Designing a minibinder for all-trans-retinol 13,14-reductase

The target is all-trans-retinol 13,14-reductase from Neognathae birds, possibly a single domain of it.

Target sequence: IQAQLRMVTHGEGGFIVFVGVKGSREELGLEPINYFIYAGNDLDETMNRYLASSREEAARNIPFLFVTCPSAKDPTWEMRHPGKSTLAILTFAKYEWFEEWKDKPVHKRGEDYEELKKTFVDTIMQTVFKLYPRIEDRIEYLSGGTPLTNQHYIASPNGEIYGVNHSIARLRAEAIATVRAQTAIPNLYLT

Starting binder: QKPPKAMHKMMLMATHFELTTSVPTPELLQEARETLELVRRQRPDDPAMQREVDAIMAILEALSQ

Here is the predicted structure of the unmutated complex.
Amino acid sequence: IQAQLRMVTHGEGGFIVFVGVKGSREELGLEPINYFIYAGNDLDETMNRYLASSREEAARNIPFLFVTCPSAKDPTWEMRHPGKSTLAILTFAKYEWFEEWKDKPVHKRGEDYEELKKTFVDTIMQTVFKLYPRIEDRIEYLSGGTPLTNQHYIASPNGEIYGVNHSIARLRAEAIATVRAQTAIPNLYLT
Amino acid sequence: QKPPKAMHKMMLMATHFELTTSVPTPELLQEARETLELVRRQRPDDPAMQREVDAIMAILEALSQ
């Protein structure tokens, strides 16, 4: 209870994008590795500015992404879902940016909420298209989970990403080890 | 020199996401443990992050039963 109450009062929530794409991993150039994508020389300063900005500016200037491809990591995926692939992207987003809609039903939050959510998704996907350019014309499913969506769907106090059943995915040991060892991830190509 | 605080926070959020959305294979559990132990070791003076590591470690240990 105390841990949940602390999370409700202040803190970063998560914004997650779920992507379904037509094409095999080979056709799309998808990789069974995780990417931590960020720009600038001082990630903490950049994140502080991001979290201090208005929700409108933040939605257009997202500095730090985690990108994973669950379908590329699952050796049984192609048999079960031939010719299809999935991605997931995580970033930080403040609960406070979405708090005004917290007491409205998910389907009745209105155009302003959906526009804000769409702006986050569109901004995130511009970076993802630079990483995986072959997916842009083949998206079959694209959905954003805000801190409110994550709070409702996964029952977390501040919309932290807990228990979201997107697709069963395994991380490769090498990709996780590489990510943990990198401080500034020299091979990132976000501008 | 240790990674930026924001990198450790993302590492924790990503680990939590994977533990709660993936089949908990021994490989996933081992890699999650190594990540959590790394962050614990590299951020000893951040009580909030230590509490977050502990919370995720509890999930990991429950999945390891």

All structures and effects here are computed, by comparing predicted interfaces, and none is measured.

Q: Binder A6, in helix 1, rests against target L43 and M47 and makes a backbone hydrogen bond to D44. What does A6R do?

A: The modelled interface deteriorates sharply. Arginine keeps those contacts and adds a salt bridge to target E12, but the binder shifts, and its P4, K5 and M7 each lose a contact. The long side chain probably disturbs a snug fit, so the start remains the parent sequence, the best design so far.

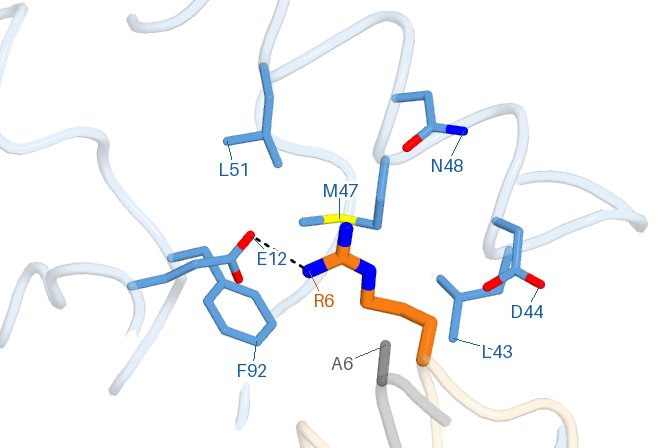
A6R near target E12, L43, D44 and M47, with the old side chain gray, the new one orange and target residues blue. Here and below, any dashes link polar atoms that lie close in one sampled model; the text follows the consensus of the predictions, so the two can differ.

Q: Binder M10 lies among target F36, F64, L65, F66 and F92. How does M10L fare?

A: It is less likely to bind, by the model, and is dropped. Leucine reaches only F36 and F92. Though also hydrophobic, it is shorter and branched, and seems unable to thread between the rings as methionine does.

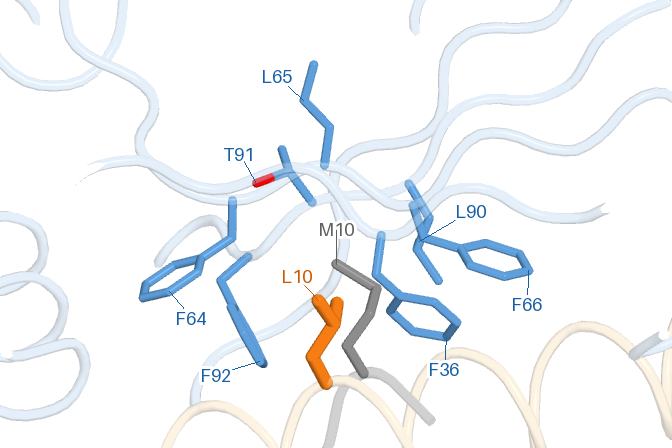
M10L among target F36, F64, L65, F66 and F92.

Q: Binder S22, in a loop, grazes target R170. What follows from S22N?

A: The modelled interface improves, and S22N enters the parent sequence. Asparagine only brushes target I176, while binder E52 now meets target M7. The benefit may come from the shifted pose, as the local contact explains little.

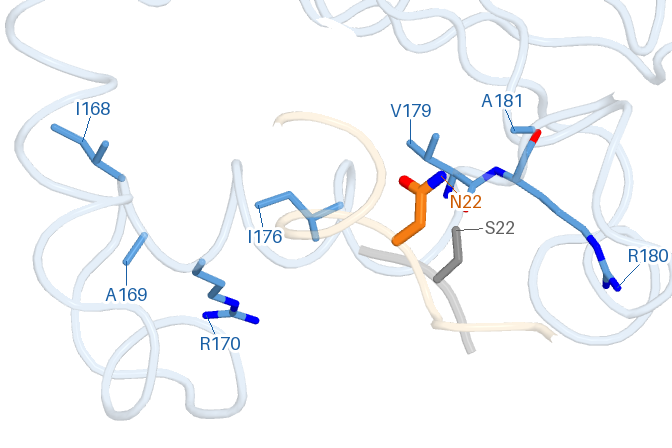
S22N near target R170 and I176.

Q: Binder A14 sits on target F66, T21 skims target I176, and E31 lies against target T183. What about A14V/T21H/E31Q?

A: The model finds binding much less likely, and the swaps are discarded. Valine keeps F66, histidine grazes target F18 and N165, and glutamine grazes R172. Binder M11 and F17 each lose a contact, and binder E18 loses its salt bridge to target K73. Added bulk may displace helix 1, though no one swap can be blamed.

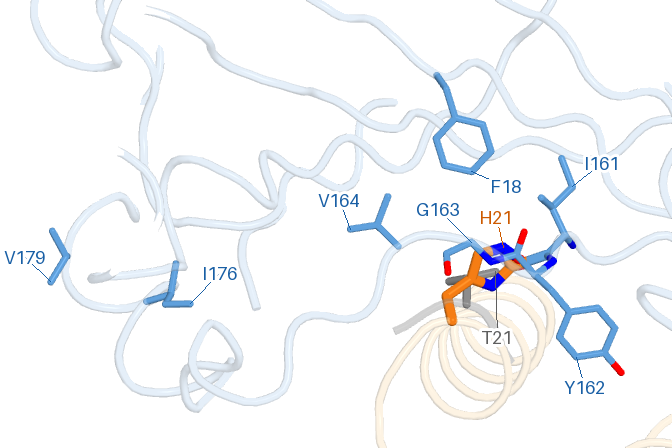
T21H near target F18 and I176.

Q: Binder E27, in helix 2, has only glancing contact with target R180. Does E27Y matter?

A: The modelled interface holds about level, and the parent sequence stays. Tyrosine finds no steady partner, suggesting a peripheral position. Binder E52 and I56 leave target M7 at no evident cost.

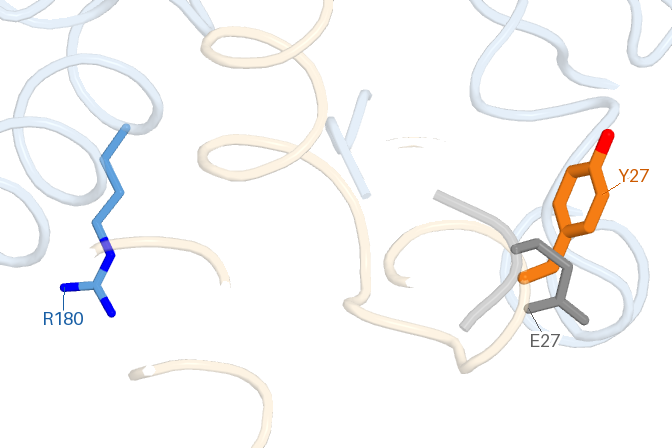
E27Y with target R180.

Q: Binder M7 nestles against target F36, Y38, L43 and F64, E18 pairs with target K73, and T21 skims I176. Where does M7L/E18D/T21F lead?

A: To a large deterioration of the modelled interface, so nothing is kept. The binder sits differently. Aspartate retains K73 and adds target N34 and F66, and phenylalanine meets target F18, but leucine holds only L43. Losing three aromatic partners is a plausible cause, although this step does not isolate it.

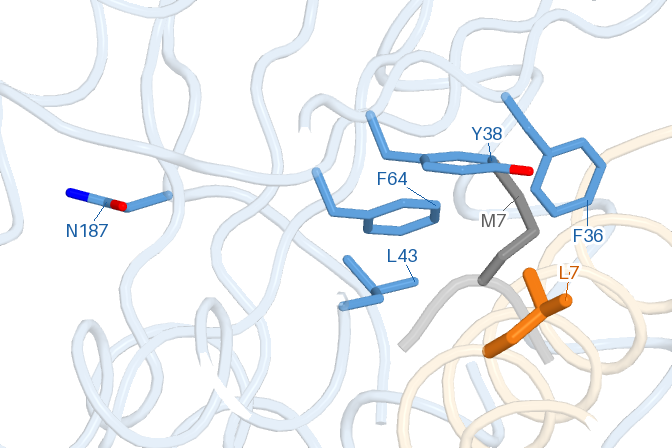
M7L beside target F36, Y38, L43 and F64.

Q: Binder E18 pairs with target K73, while in helix 3 A55 grazes target A3 and Q4 and I59 leans on Q4. What does E18D/A55H/I59L bring?

A: Binding becomes less likely, by the model, and the parent sequence stands. Aspartate again contacts target N34, F66 and K73, histidine meets target R6, and leucine has no steady partner. Binder M7, M10 and M11 each lose an aromatic contact. The shorter acid may pull helix 1 out of place, but the helix 3 swaps could also be responsible.

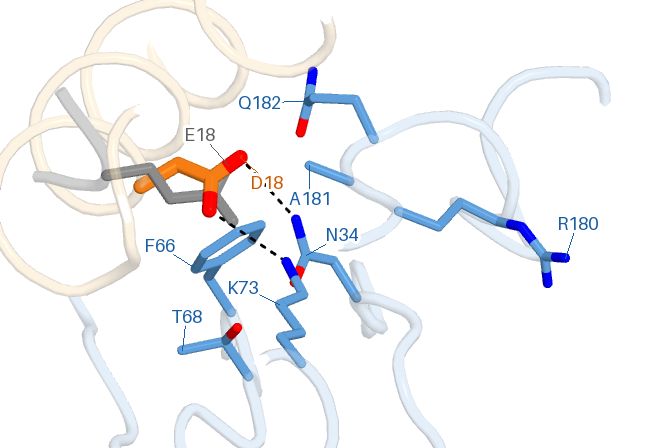
E18D beside target N34, F66 and K73.

Q: Binder L28, in helix 2, has no lasting contact with the target. What happens with L28A?

A: The modelled interface deteriorates, so leucine stays. Alanine makes no steady contact either. Binder E52 and I56 leave target M7, but that was harmless with E27Y, so the contacts do not explain the result. Leucine may support the binder's own fold.

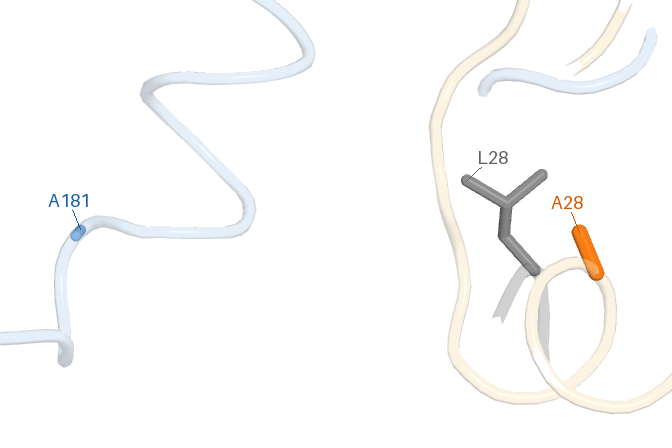
L28A with target A181.

Q: Binder P4 touches target L43, M10 lies among target F36, F64, F66 and F92, and F17 covers target I16, F18, A88 and L90. What comes of P4H/M10I/F17G?

A: This variant is far less likely to bind, by the model, and is set aside. It cannot be placed reliably, so its contacts are unknown. Glycine removes a large hydrophobic side chain and tends to loosen helices, which could contribute.

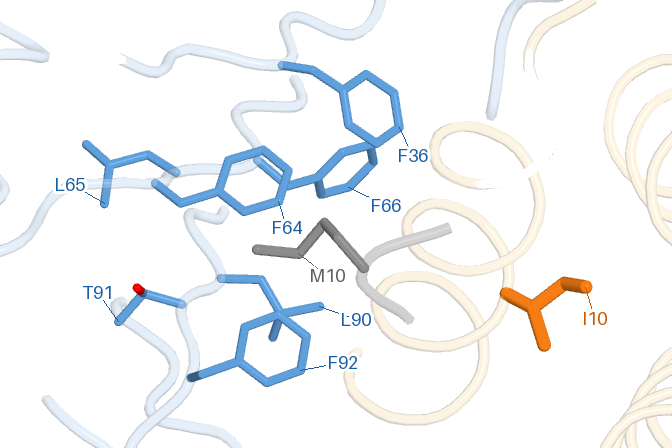
M10I laid onto the parent's pose, among target F36, F64, F66 and F92.

Q: Binder A6 sits by target L43, D44 and M47, K9 pairs with target E12 and leans on F92, and A14 rests on F66. How does A6F/K9D/A14M turn out?

A: The modelled interface deteriorates greatly, and the parent sequence is unchanged. No dependable pose emerges. Aspartate might repel target E12, and two bulky residues might crowd spaces that suited alanine.

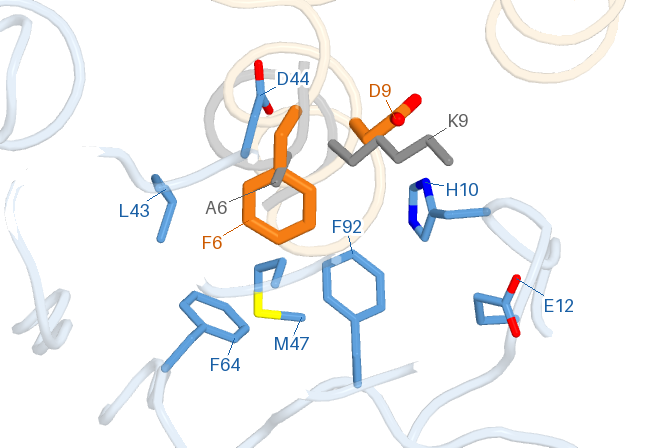
A6F and K9D near target E12, L43, M47 and F92.

Q: Binder K9 contacts target E12 and F92, M10 sits in the phenylalanine cluster, and E31 meets target T183. What is the effect of K9N/M10F/E31W?

A: Predicted binding becomes far less likely, and none is retained. Phenylalanine adds target L65, L90 and T91, and tryptophan reaches F36 and F66. Yet asparagine gives up the salt bridge, and binder A6 leaves target L43. The lost charge pair or the added bulk may outweigh the new packing.

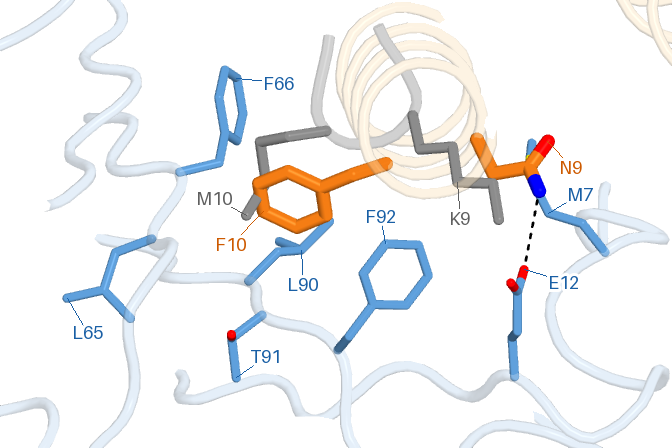
M10F and K9N near target E12, F66, L90 and F92.

Q: Binder A6 and M7 cover the patch around target L43, and N22 brushes target I176. What does A6E/M7D/N22E do?

A: By the model, it is much less likely to bind, so it is dropped. No trustworthy placement is found. Acids at binder positions 6 and 7 would probably face hydrophobic surface near acidic target D44 and E12, with little to repay their loss of water.

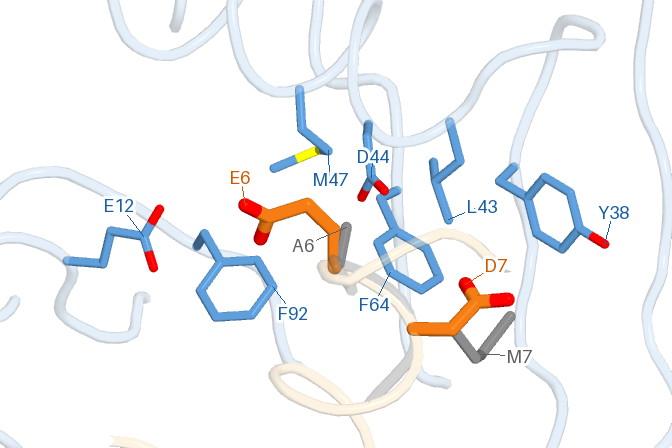
A6E and M7D laid onto the parent's pose, near target E12, Y38, L43, D44 and F64.

Q: Binder M13 lies across the strand residues L90, T91 and F92 of the target. What about M13N?

A: The modelled interface deteriorates, and the swap is not kept. Of those partners, asparagine holds only F92. A short polar side chain apparently covers this hydrophobic surface poorly.

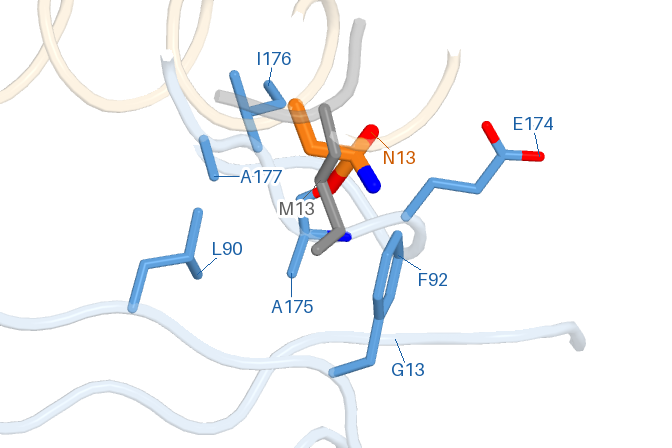
M13N beside target L90 and F92.

Q: Binder M13 touches target L90, T91 and F92, while Q30 and E34 in helix 2 have no steady partners. How does M13F/Q30R/E34R fare?

A: The design is more likely to bind, by the model, and all three swaps join the parent sequence. Phenylalanine keeps L90 and F92 and reaches target M7, G14 and I16, while neither arginine makes steady contact. Broader hydrophobic cover is the likeliest reason, though the arginines may contribute through charge or helix stability.

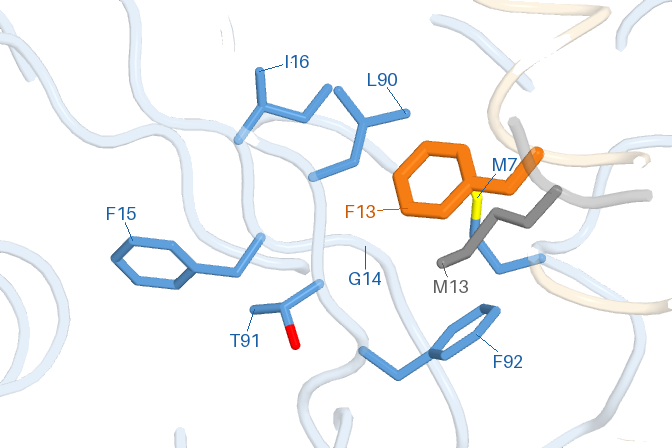
M13F among target M7, G14, I16, L90 and F92.

Q: Binder P24, in a loop, makes no steady target contact. What follows from P24Q?

A: The modelled interface is essentially unchanged, and proline stays. Glutamine also lacks a partner. Binder F13 and H16 gain contacts around target I161 and Y162, with no clear benefit.

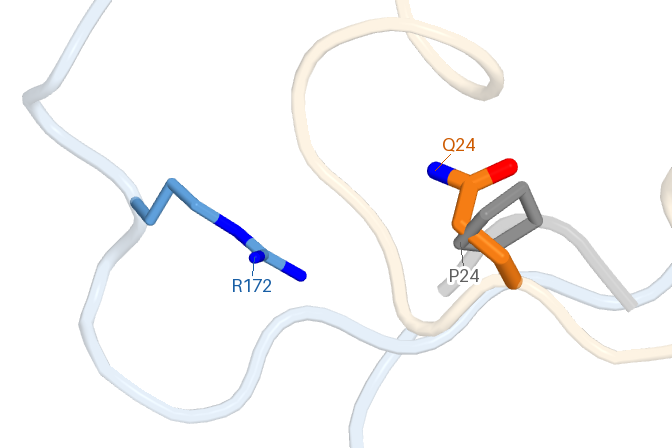
P24Q with target R172.

Q: Binder M10 touches target F36, F64, F66, L90 and F92, F17 covers target I16, F18, A88 and L90, and A55 has no steady partner. What does M10L/F17L/A55V bring?

A: A steep deterioration of the modelled interface leaves the parent sequence in place. Binder L10 holds only target F64 and F92, binder L17 touches I16, F66 and L90, and valine remains unengaged. Binder M7 and F13 also lose contacts. M10L was unfavorable alone, and shrinking F17 may compound it.

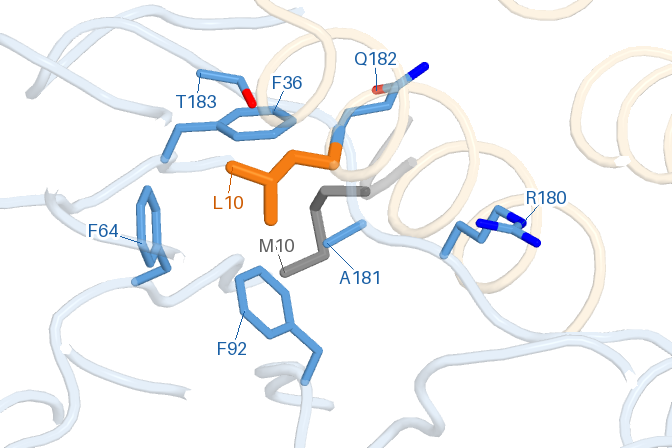
M10L beside target F36, F64 and F92.

Q: Binder P4, just before helix 1, rests on target L43. What happens with P4E?

A: Binding is less likely, by the model, and the swap is discarded. Glutamate touches target L43 and D44 and hydrogen-bonds to the L43 backbone, but it sits close to target D42. Repulsion between the acids, or the loss of proline's rigidity, may explain the decline.

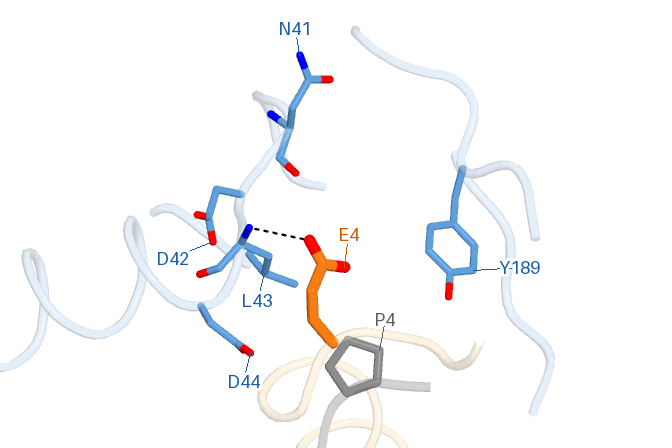
P4E near target D42, L43 and D44.

The best design overall carries M13F/S22N/Q30R/E34R. Its modelled interface is confident and greatly improved over the start.

Final binder: QKPPKAMHKMMLFATHFELTTNVPTPELLREARRTLELVRRQRPDDPAMQREVDAIMAILEALSQ

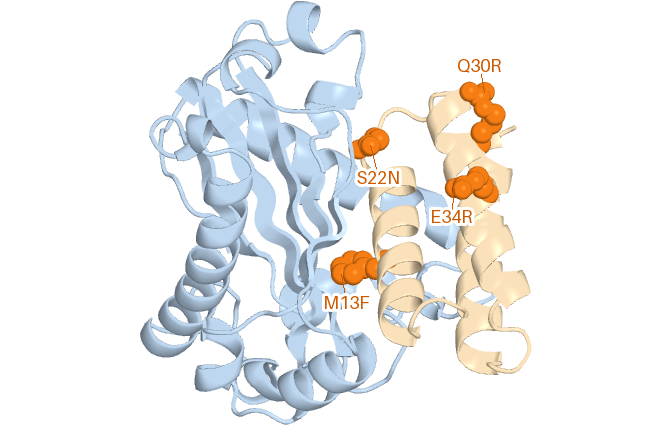
The whole final complex, with the target pale blue, the binder pale orange and side chains that differ from the start as orange spheres.

The predictions favor a binder that lays one helix across the target's hydrophobic strands. Flexible methionines at binder positions 7 and 10 fit the cluster around target F36, F64 and F66, with binder M11 also on F36. Phenylalanines at 13 and 17 cover target I16 and L90. Small alanines suit position 6, against target L43 and M47, and position 14, against F66. At the edges, binder K9 pairs with target E12, binder E18 engages target K73 and N34, and the backbone at binder positions 5 and 6 bonds to target D44. Proline at 4, asparagine at 22 and leucine at 28 are also preferred.

Single swaps argue against arginine at 6, leucine at 10, a short polar residue at 13 and an acid at 4, near target D42. Combined swaps suggest, less certainly, avoiding charge at 7, an acid at 9, bulk at 14 and a smaller residue at 17. In these predictions, extra contacts rarely compensate for disturbing the fit of helix 1.